An arginine projecting from a helix marks this site on the PTS fructose transporter subunit IIA of Enterobacteriaceae. Hydrophobic side chains lie along the same helix, and loops carrying histidine and serine sit nearby. The binder is an antibody Fv, and residues are numbered sequentially along each chain, not by an antibody scheme.

Target: MAALTASCIDLNIQGNGAYSVLKQLATMALQNGFITDSHQFLQTLLLREKMHSTGFGSGVAVPHGKSACVKQPFVLFARKAQAIDWKASDGEDVNCWICLGVPQSGEEDQVKIIGTLCRKIIHQDFIHQLQQGDADQVLALLNQTLSS

Starting design: VH: QVQLQQSDAELVKPGASVKISCKASGYFFYEMVIHWAKQKPEQGLEWIGYILFFDGDAKYNEKFKGKATLTADKSSSTAYMQLNSLTSEDSAVYFCKRFPGRHWGQGTTLTVSS VL: DIQMTQSPASLSVSVGETVTITCRASENIRYVSAWYQQKQGKSPQLLVYANNKLADGVPSRFSGSGSGTQYSLKINSLQSEDFGSYYCQHRSDDKVTFGGGTRLEIK

Backbone model:
């Protein structure tokens, strides 16, 4: 997986529901050249949420999907000022999204990245940095977390 | 949809060991962080520790190091807590809980009786 | 380690009264991560998360508040189903701390 760059971070996304947030994440993936079809990737993200919410808790969701339209594993980060309902398992609304895409053959990468994020989300300092950090701080944090 | 099912109540003698299970359903194993808590009769909740199914890493409240051992089996989606060298002070209800999340197991009552 | 001192330990009240349960942290914290209700013989049930947000299905007569070291759960117009025990919870770096609990009994 390539390191995240500044174009992988958006601290002021818009929208009031899951569809609009996921659509913006798919658009970001397309604009970064990570995927060949934003509609196909959006459908992948939507289907994953329907299995059970990717709202891991503490205001963070991890939308993710495996799709043939994904060129290489990638991670994006988005934040909103006002949190929205993501049906998170702890009952908290979500204002931070760590979005993961992997190629059709990328199941092992997906499992490793999600497991690593689950370990970090239990730490309140990690959550605080995602919620309060500027773009450079968030970028450095995610690249450091995912480089292992 | 999401459920945490704990093993049945145990009645054991001092000095013995016991292993309590917590089976999760409705979660992917890489999302599984299971916390354990102790509640003595007529008393409050006390955190024991947690385990990540992803890599089996466990962290403990210092008070429970040496008393409790946390393990997990990815293939069965089951977390285990072993309690050693049991005394009457270990008599309690033990709960598992997923973090992050709001779901608790139903509790397992342990009675240590001489 | 952060300690959570919950008061009162028990309270005998009548239906219709307003109750406030207090949880004091040993140092400044960002917020109380949860308030739980526990019925005898049952597991805890989430009432309030992130200091002041009601969990789905919780009546609006419950409210959480506070900042710094002082946090509260308020129950307006107590109902018969509200009797039981209440716990605050703080979560930080690898650690979870519960308040000592408040037993709410019918007068």
């Amino acid at each position: 997986m390539a390191a995240l760059t500044a174009s992988c971070i958006d601290l002021n996304i818009q929208g009031n529901g899951a569809y609009s947030v996921l659509k913006q994440l798919a658009t970001m993936a397309l604009q970064n050249g990570f995927i060949t079809d934003s509609h196909q990737f959006l459908q992948t993200l939507l289907l994953r949420e329907k299995m059970h919410s990717t709202g891991f808790g503490s205001g963070v969701a991890v939308p993710h999907g495996k799709s043939a339209c994904v060129k290489q594993p990638f991670v994006l980060f988005a934040r909103k000022a006002q949190a929205i309902d993501w049906k998170a398992s702890d009952g908290e609304d979500v204002n931070c999204w760590i979005c993961l895409g992997v190629p059709q053959s990328g199941e092992e990468d997906q499992v490793k990245i999600i497991g690593t994020l689950c370990r970090k989300i239990i730490h309140q300092d990690f959550i605080h940095q995602l919620q309060q950090g500027d773009a450079d701080q968030v970028l450095a944090l995610l690249n450091q977390t995912l480089s292992s | 949809q999401v459920q945490l099912q704990q093993s049945d109540a145990e009645l054991v003698k001092p000095g013995a060991s016991v292993k309590i299970s917590c089976k999760a359903s409705g979660y992917f194993f890489y999302e599984m962080v299971i916390h354990w808590a102790k509640q003595k009769p007529e008393q409050g909740l006390e955190w024991i520790g947690y385990i990540l199914f992803f890599d089996g890493d466990a962290k403990y409240n210092e008070k429970f190091k040496g008393k409790a051992t946390l393990t997990a089996d990815k293939s069965s989606s089951t977390a285990y807590m072993q309690l050693n060298s049991l005394t009457s002070e270990d008599s309690a209800v033990y709960f598992c809980k997923r973090f992050p999340g709001r779901h608790w197991g139903q509790g397992t009552t342990l009675t240590v009786s001489s | 380690d952060i300690q959570m001192t919950q008061s009162p330990a028990s309270l005998s009240v009548s239906v219709g009264e307003t109750v406030t349960i207090t949880c004091r942290a040993s140092e400044n914290i960002r917020y109380v991560s949860a308030w739980y209700q526990q019925k005898q013989g049952k597991s805890p049930q989430l009432l309030v998360y992130a200091n002041n947000k009601l969990a789905d299905g919780v009546p609006s007569r419950f409210s959480g508040s506070g900042s710094g070291t002082q946090y509260s759960l308020k129950i307006n117009s107590l109902q018969s189903e509200d009797f039981g025990s209440y716990y605050c919870q703080h979560r930080s770096d690898d650690k979870v701390t519960f308040g000592g609990g408040t037993r709410l009994e019918i007068k």

All structures and binding outcomes here are computed, not measured.

At the start, that arginine, target R119, forms salt bridges with heavy D55 and D57 in CDR-H2. Heavy V33, Y50 and F99 gather around target I122, while CDR-H1 stretches from target V111 and I114 to R48 and H52. CDR-H3 meets target S89, and the light chain reaches target H123 and H128.

Round 1 makes heavy F99H in CDR-H3, and the result is a better predicted binder than the starting design. Both rings rest against target I122, so the contacts do not explain the gain. Histidine is smaller and more polar, which may suit a position close to target S58. This variant becomes the current lead.

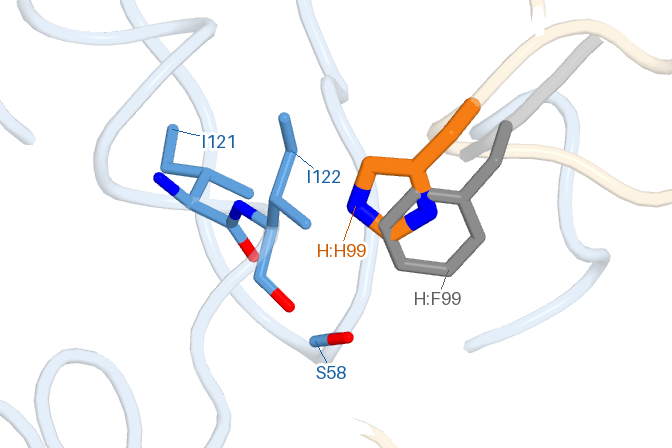
Heavy F99H beside target S58, I121 and I122, with the old side chain in gray, the new one in orange and target residues in blue. These views use one predicted model apiece and draw its polar contacts as dashes; a bond that most other predictions lack is treated as absent in the text.

Round 2 tries heavy L52I in CDR-H2 and gives a far poorer predicted binder. The leucine lies against target R119, whereas the variant cannot be placed on the target with confidence. Isoleucine has the same size but branches closer to the backbone, a shape that may fit badly in this arrangement of the loop.

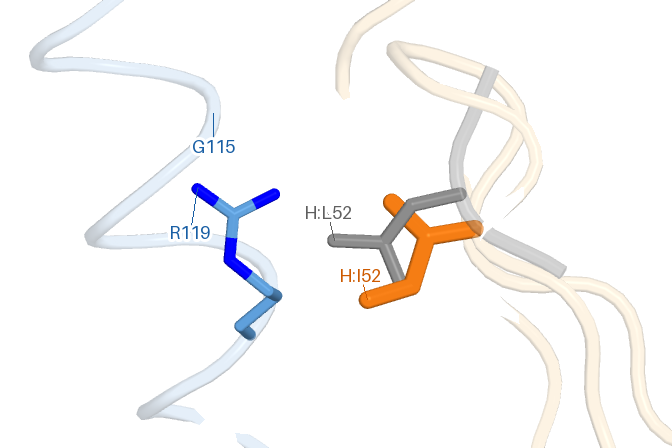
Heavy L52I with target G115 and R119.

Heavy F28L and light R30K/Y31R come together in round 3, making a poorer predicted binder than the current lead. Heavy F28 spans target R48, M51 and H52, but leucine keeps only M51. In the lead, light R30 forms a salt bridge with target D125 and both hydrogen-bonds to and leans on H128. Lysine holds neither, which suggests that charge alone does not replace the guanidinium group. Light R31 gives up the tyrosine's contact with target Q124 and only grazes E92. Any of these losses could be responsible.

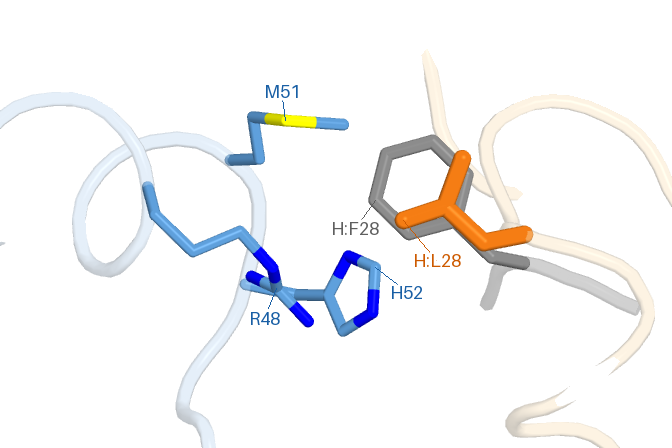
Heavy F28L with target R48, M51 and H52.

In round 4, heavy Y50V/H103L with light R30N yields a much poorer predicted binder. No reliable pose emerges, so only the old contacts offer clues. Valine removes the ring that heavy Y50 sets against target I122, and asparagine removes the charge that light R30 offers target D125. Heavy H103 only brushes target S89, making it a less obvious cause, though the effects cannot be separated.

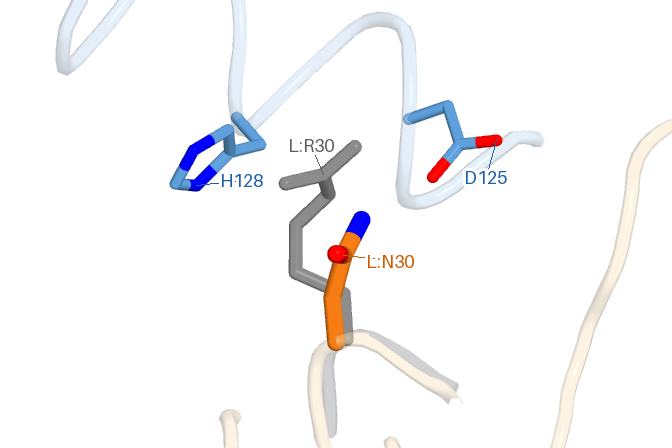
Light R30N with target D125 and H128, the variant superposed on the earlier design's pose.

Round 5 introduces light Y49K/H90L/D93L, and this design is a poorer predicted binder. Light position 49, in the framework, moves its contact from target E92 to D90 and G91. In CDR-L3, L93 settles against target H123 and Q124, while position 90 has no stable target contact before or after. Light K53 also gains a salt bridge to the target's own D93. However, heavy V33 and H99 leave target I122, and heavy R98 loses its hydrogen bond to target S89. The light-chain gains apparently do not repay the heavy-chain losses.

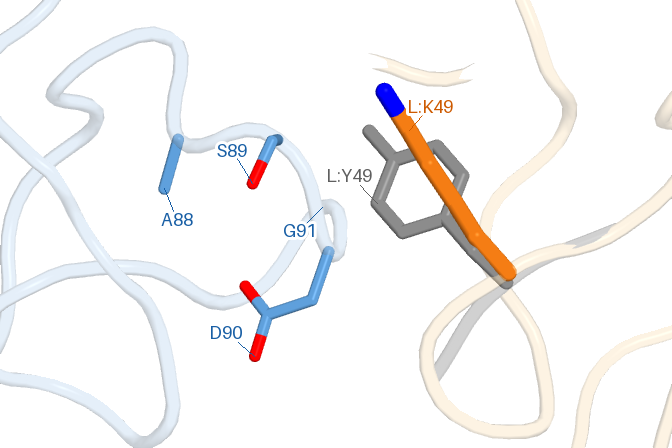
Light Y49K with target A88, S89, D90 and G91, the old binder superposed on the new pose.

With heavy Y27H/Y30I and light R91Y, round 6 produces a poorer predicted binder. Heavy Y27 rests on target H52 and heavy Y30 on target V111 and I114, and neither replacement keeps a lasting contact. Heavy F28 also lets go of its patch, so much of CDR-H1 disengages, even as heavy L52 and F54 gain contacts along the target helix. Light position 91 is marginal with either side chain, leaving CDR-H1 as the likelier source of the decline.

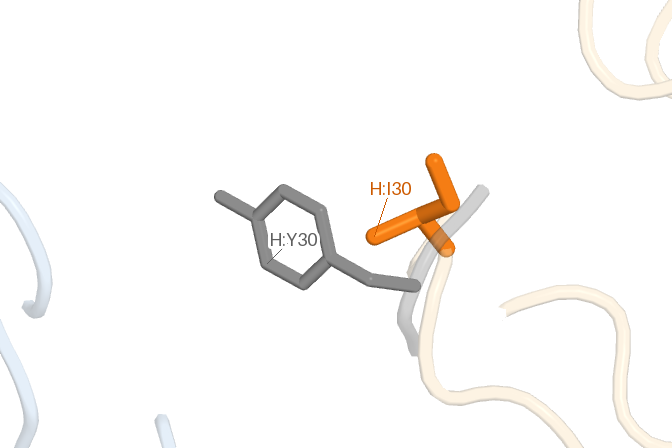
Heavy Y30I, the old binder superposed on the new pose, with no target residue near enough to draw.

Round 7 tests heavy E31F alone, and the variant is a poorer predicted binder. The CDR-H1 glutamate forms a salt bridge with target R48 and a hydrogen bond with H52. Phenylalanine instead finds a largely hydrophobic surface made of target T54, F56, V62, H64, I114 and C118. The pose shifts, and heavy F28 loses target R48, M51 and H52. The ring suits its new surroundings chemically, but here it seems not to compensate for what is given up.

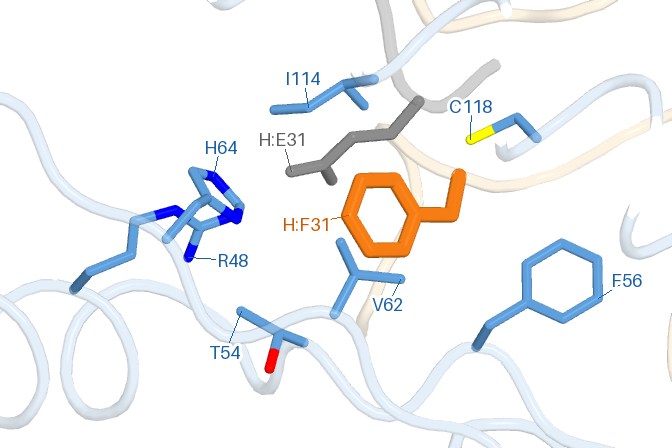
Heavy E31F with target R48, T54, F56, V62, H64, I114 and C118.

Round 8 combines heavy G26R/Y30S with light S33R, for a far poorer predicted binder whose placement is uncertain. In the lead, the backbone of heavy G26 hydrogen-bonds to target H52, and arginine could restrict that backbone's shape. Serine is probably too small to cover target V111 and I114 as heavy Y30 does. Light S33 has no persistent target contact, though a bulky replacement might disturb the Fv itself.

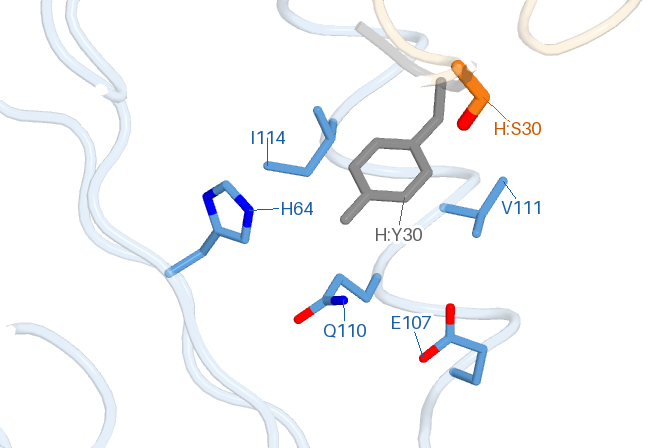
Heavy Y30S with target H64, E107, Q110, V111 and I114, the variant superposed on the earlier design's pose.

Heavy V33A/G101P plus light S33L, in round 9, is also a much poorer predicted binder, with no dependable model of the complex. Alanine shortens the side chain that heavy V33 presents to target I122. Heavy G101 only skims target S89 and D90, but proline could reshape CDR-H3. Light S33L adds bulk where there is no steady contact to improve. The cause remains unresolved.

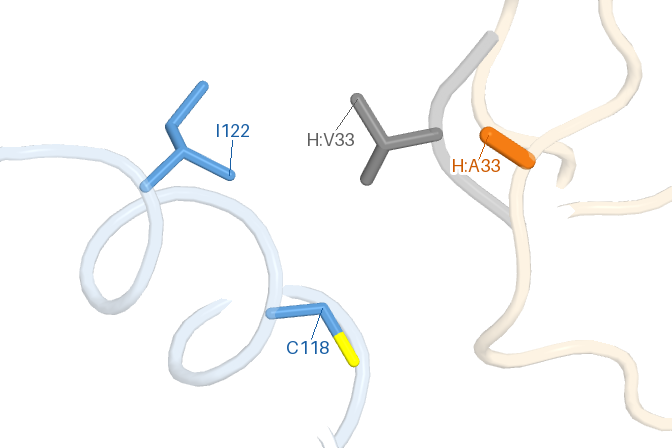
Heavy V33A with target C118 and I122.

Round 10 makes the single mutation heavy Y30T, which is enough to give a far poorer predicted binder. The tyrosine covers target V111 and I114, and with threonine no trustworthy pose is found. Isoleucine and serine here also belong to poorer designs, but this round isolates the position and suggests that it needs a large aromatic side chain.

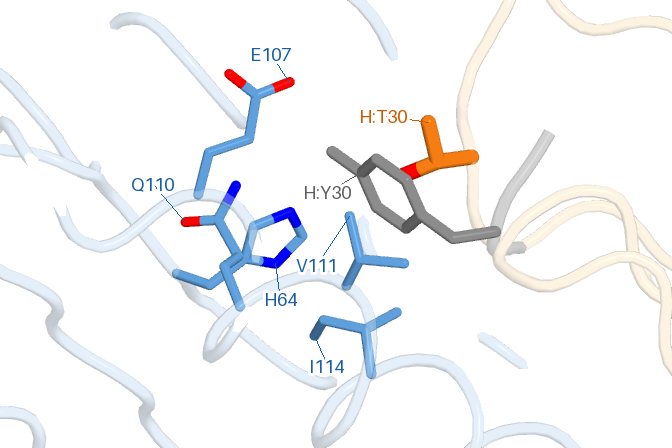
Heavy Y30T with target H64, E107, Q110, V111 and I114.

Heavy D57N, the only mutation in round 11, makes the design a far poorer predicted binder. The aspartate lies against target R119 and forms a salt bridge with it. Asparagine keeps roughly the same shape without the charge, and the complex is no longer confidently modelled. A plausible reading is that it gives up the ion pair and offers nothing in exchange.

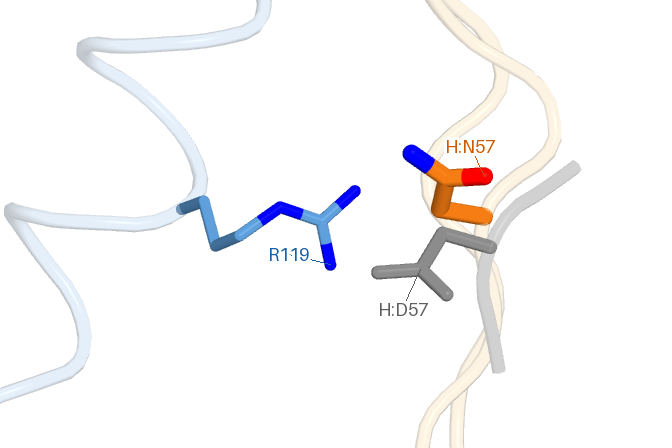
Heavy D57N with target R119.

Round 12 pairs heavy D55E with light S33Y/D94S, and a much poorer predicted binder results, again without a reliable pose. Glutamate preserves the charge of heavy D55, but its extra length may spoil the salt bridge to target R119. Serine may not sustain the hydrogen bond and packing between light D94 and target H123. Every enlargement of light S33 so far accompanies a steep decline, though none is tested alone.

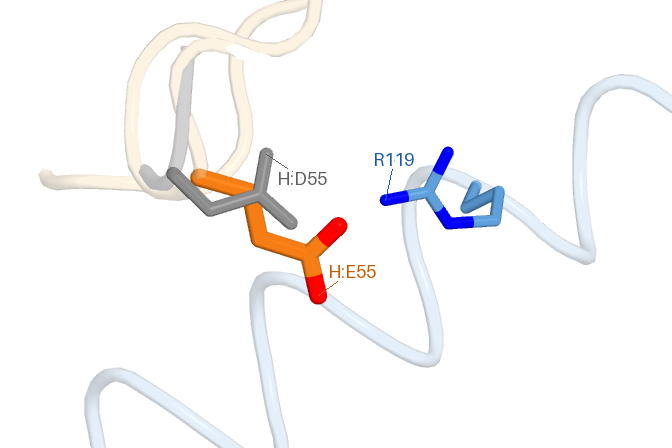
Heavy D55E with target R119, the variant superposed on the earlier design's pose.

Round 13 applies heavy E31F/D57Y/P100N and gives a better predicted binder than the current lead, which still carries only heavy F99H. Heavy F31 again trades polar bonds to target R48 and H52 for packing against T54, F56, V62, I114 and C118. Heavy Y57 loses the salt bridge but stays against target R119, and an aromatic ring can offer arginine a broad face that asparagine lacks. Heavy P100 contacts target F56 and G57 and bonds through its backbone to S89, whereas N100 hydrogen-bonds to target S58 and touches D90.

The pose shifts, bringing heavy Y30 onto target R48 and H64 and moving heavy F29 from target V111 to S89. Since E31F alone is unfavorable, one or both of its partners must make the difference, perhaps by supporting the shifted pose. All three mutations are carried forward.

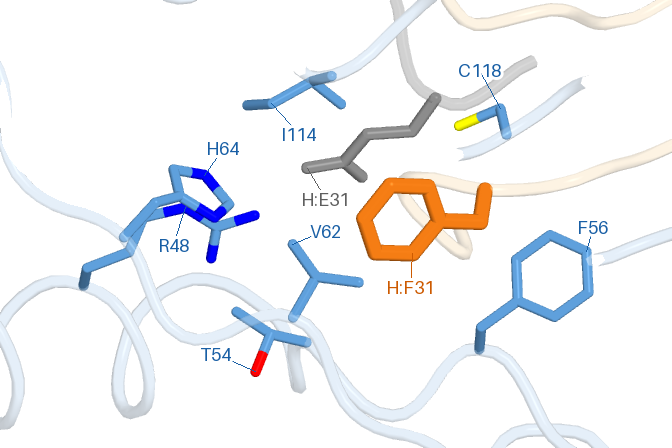
Heavy E31F among target R48, T54, F56, V62, H64, I114 and C118.

Round 14 adds heavy Y27F/F28N/L52I, and the design is a better predicted binder than the current lead. Heavy N28 replaces the ring's contact on target H52 with a hydrogen bond to the backbone of S53, a natural role for an amide beside a loop. Heavy position 27 goes from no stable contact to a faint one with target K87 and A88. Heavy Y30 moves to target H52, heavy V33 regains target I122, and heavy F54 adds target C118.

Heavy I52 touches target C118, R119 and I122, just as leucine does in the lead. The mutation that costs so much in round 2 is thus accommodated here, possibly because the pose has changed, although nothing shows that it helps. All three mutations are kept.

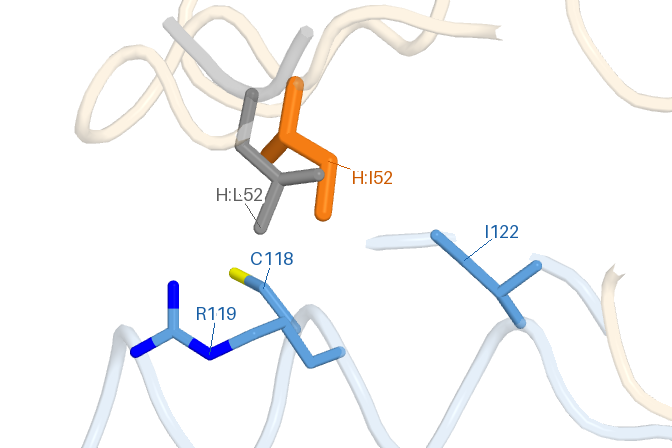
Heavy L52I with target C118, R119 and I122.

The round 14 design is the best overall and a far better predicted binder than the start, with a confidently modelled interface. It carries heavy Y27F/F28N/E31F/L52I/D57Y/F99H/P100N and an unchanged light chain.

Final design: VH: QVQLQQSDAELVKPGASVKISCKASGFNFYFMVIHWAKQKPEQGLEWIGYIIFFDGYAKYNEKFKGKATLTADKSSSTAYMQLNSLTSEDSAVYFCKRHNGRHWGQGTTLTVSS VL: DIQMTQSPASLSVSVGETVTITCRASENIRYVSAWYQQKQGKSPQLLVYANNKLADGVPSRFSGSGSGTQYSLKINSLQSEDFGSYYCQHRSDDKVTFGGGTRLEIK

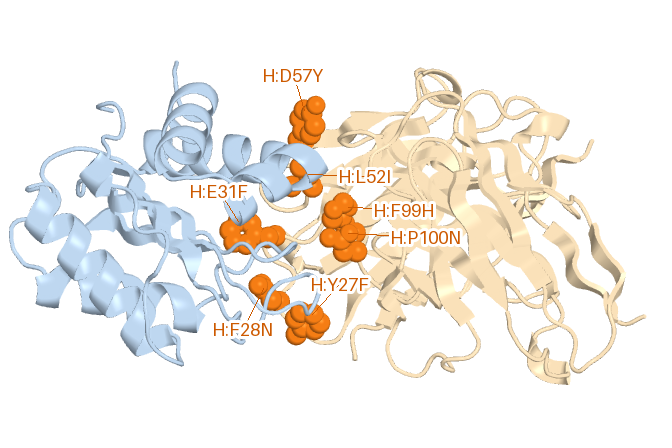
The whole final complex, with the target in pale blue, the binder in pale orange and side chains that differ from the start as orange spheres.

The predictions favor a hydrophobic heavy-chain surface along the target helix from V111 to I122. Heavy V33, Y50 and I52 surround target I122, heavy F54 covers target V111 through C118, and heavy F31 reaches between target F56 and I114, a mutation favored only when D57Y/P100N accompanies it. Target R119 is best served by heavy D55 together with aspartate or, in the shifted pose, tyrosine at heavy 57. Heavy 30 favors its tyrosine, and heavy 99 favors histidine over phenylalanine.

Around this core, the predictions favor polar partners: heavy N28, R98 and N100 for target S53, S89 and S58 respectively, light R30 for target D125 and H128, and light Y31 for target Q124. They disfavor smaller side chains at heavy 30, asparagine at heavy 57 and, less certainly, bulk at light 33 or thinner packing around target I122. Mutations at heavy 31 and 52 fare differently in different company, so both positions merit retesting whenever the pose moves.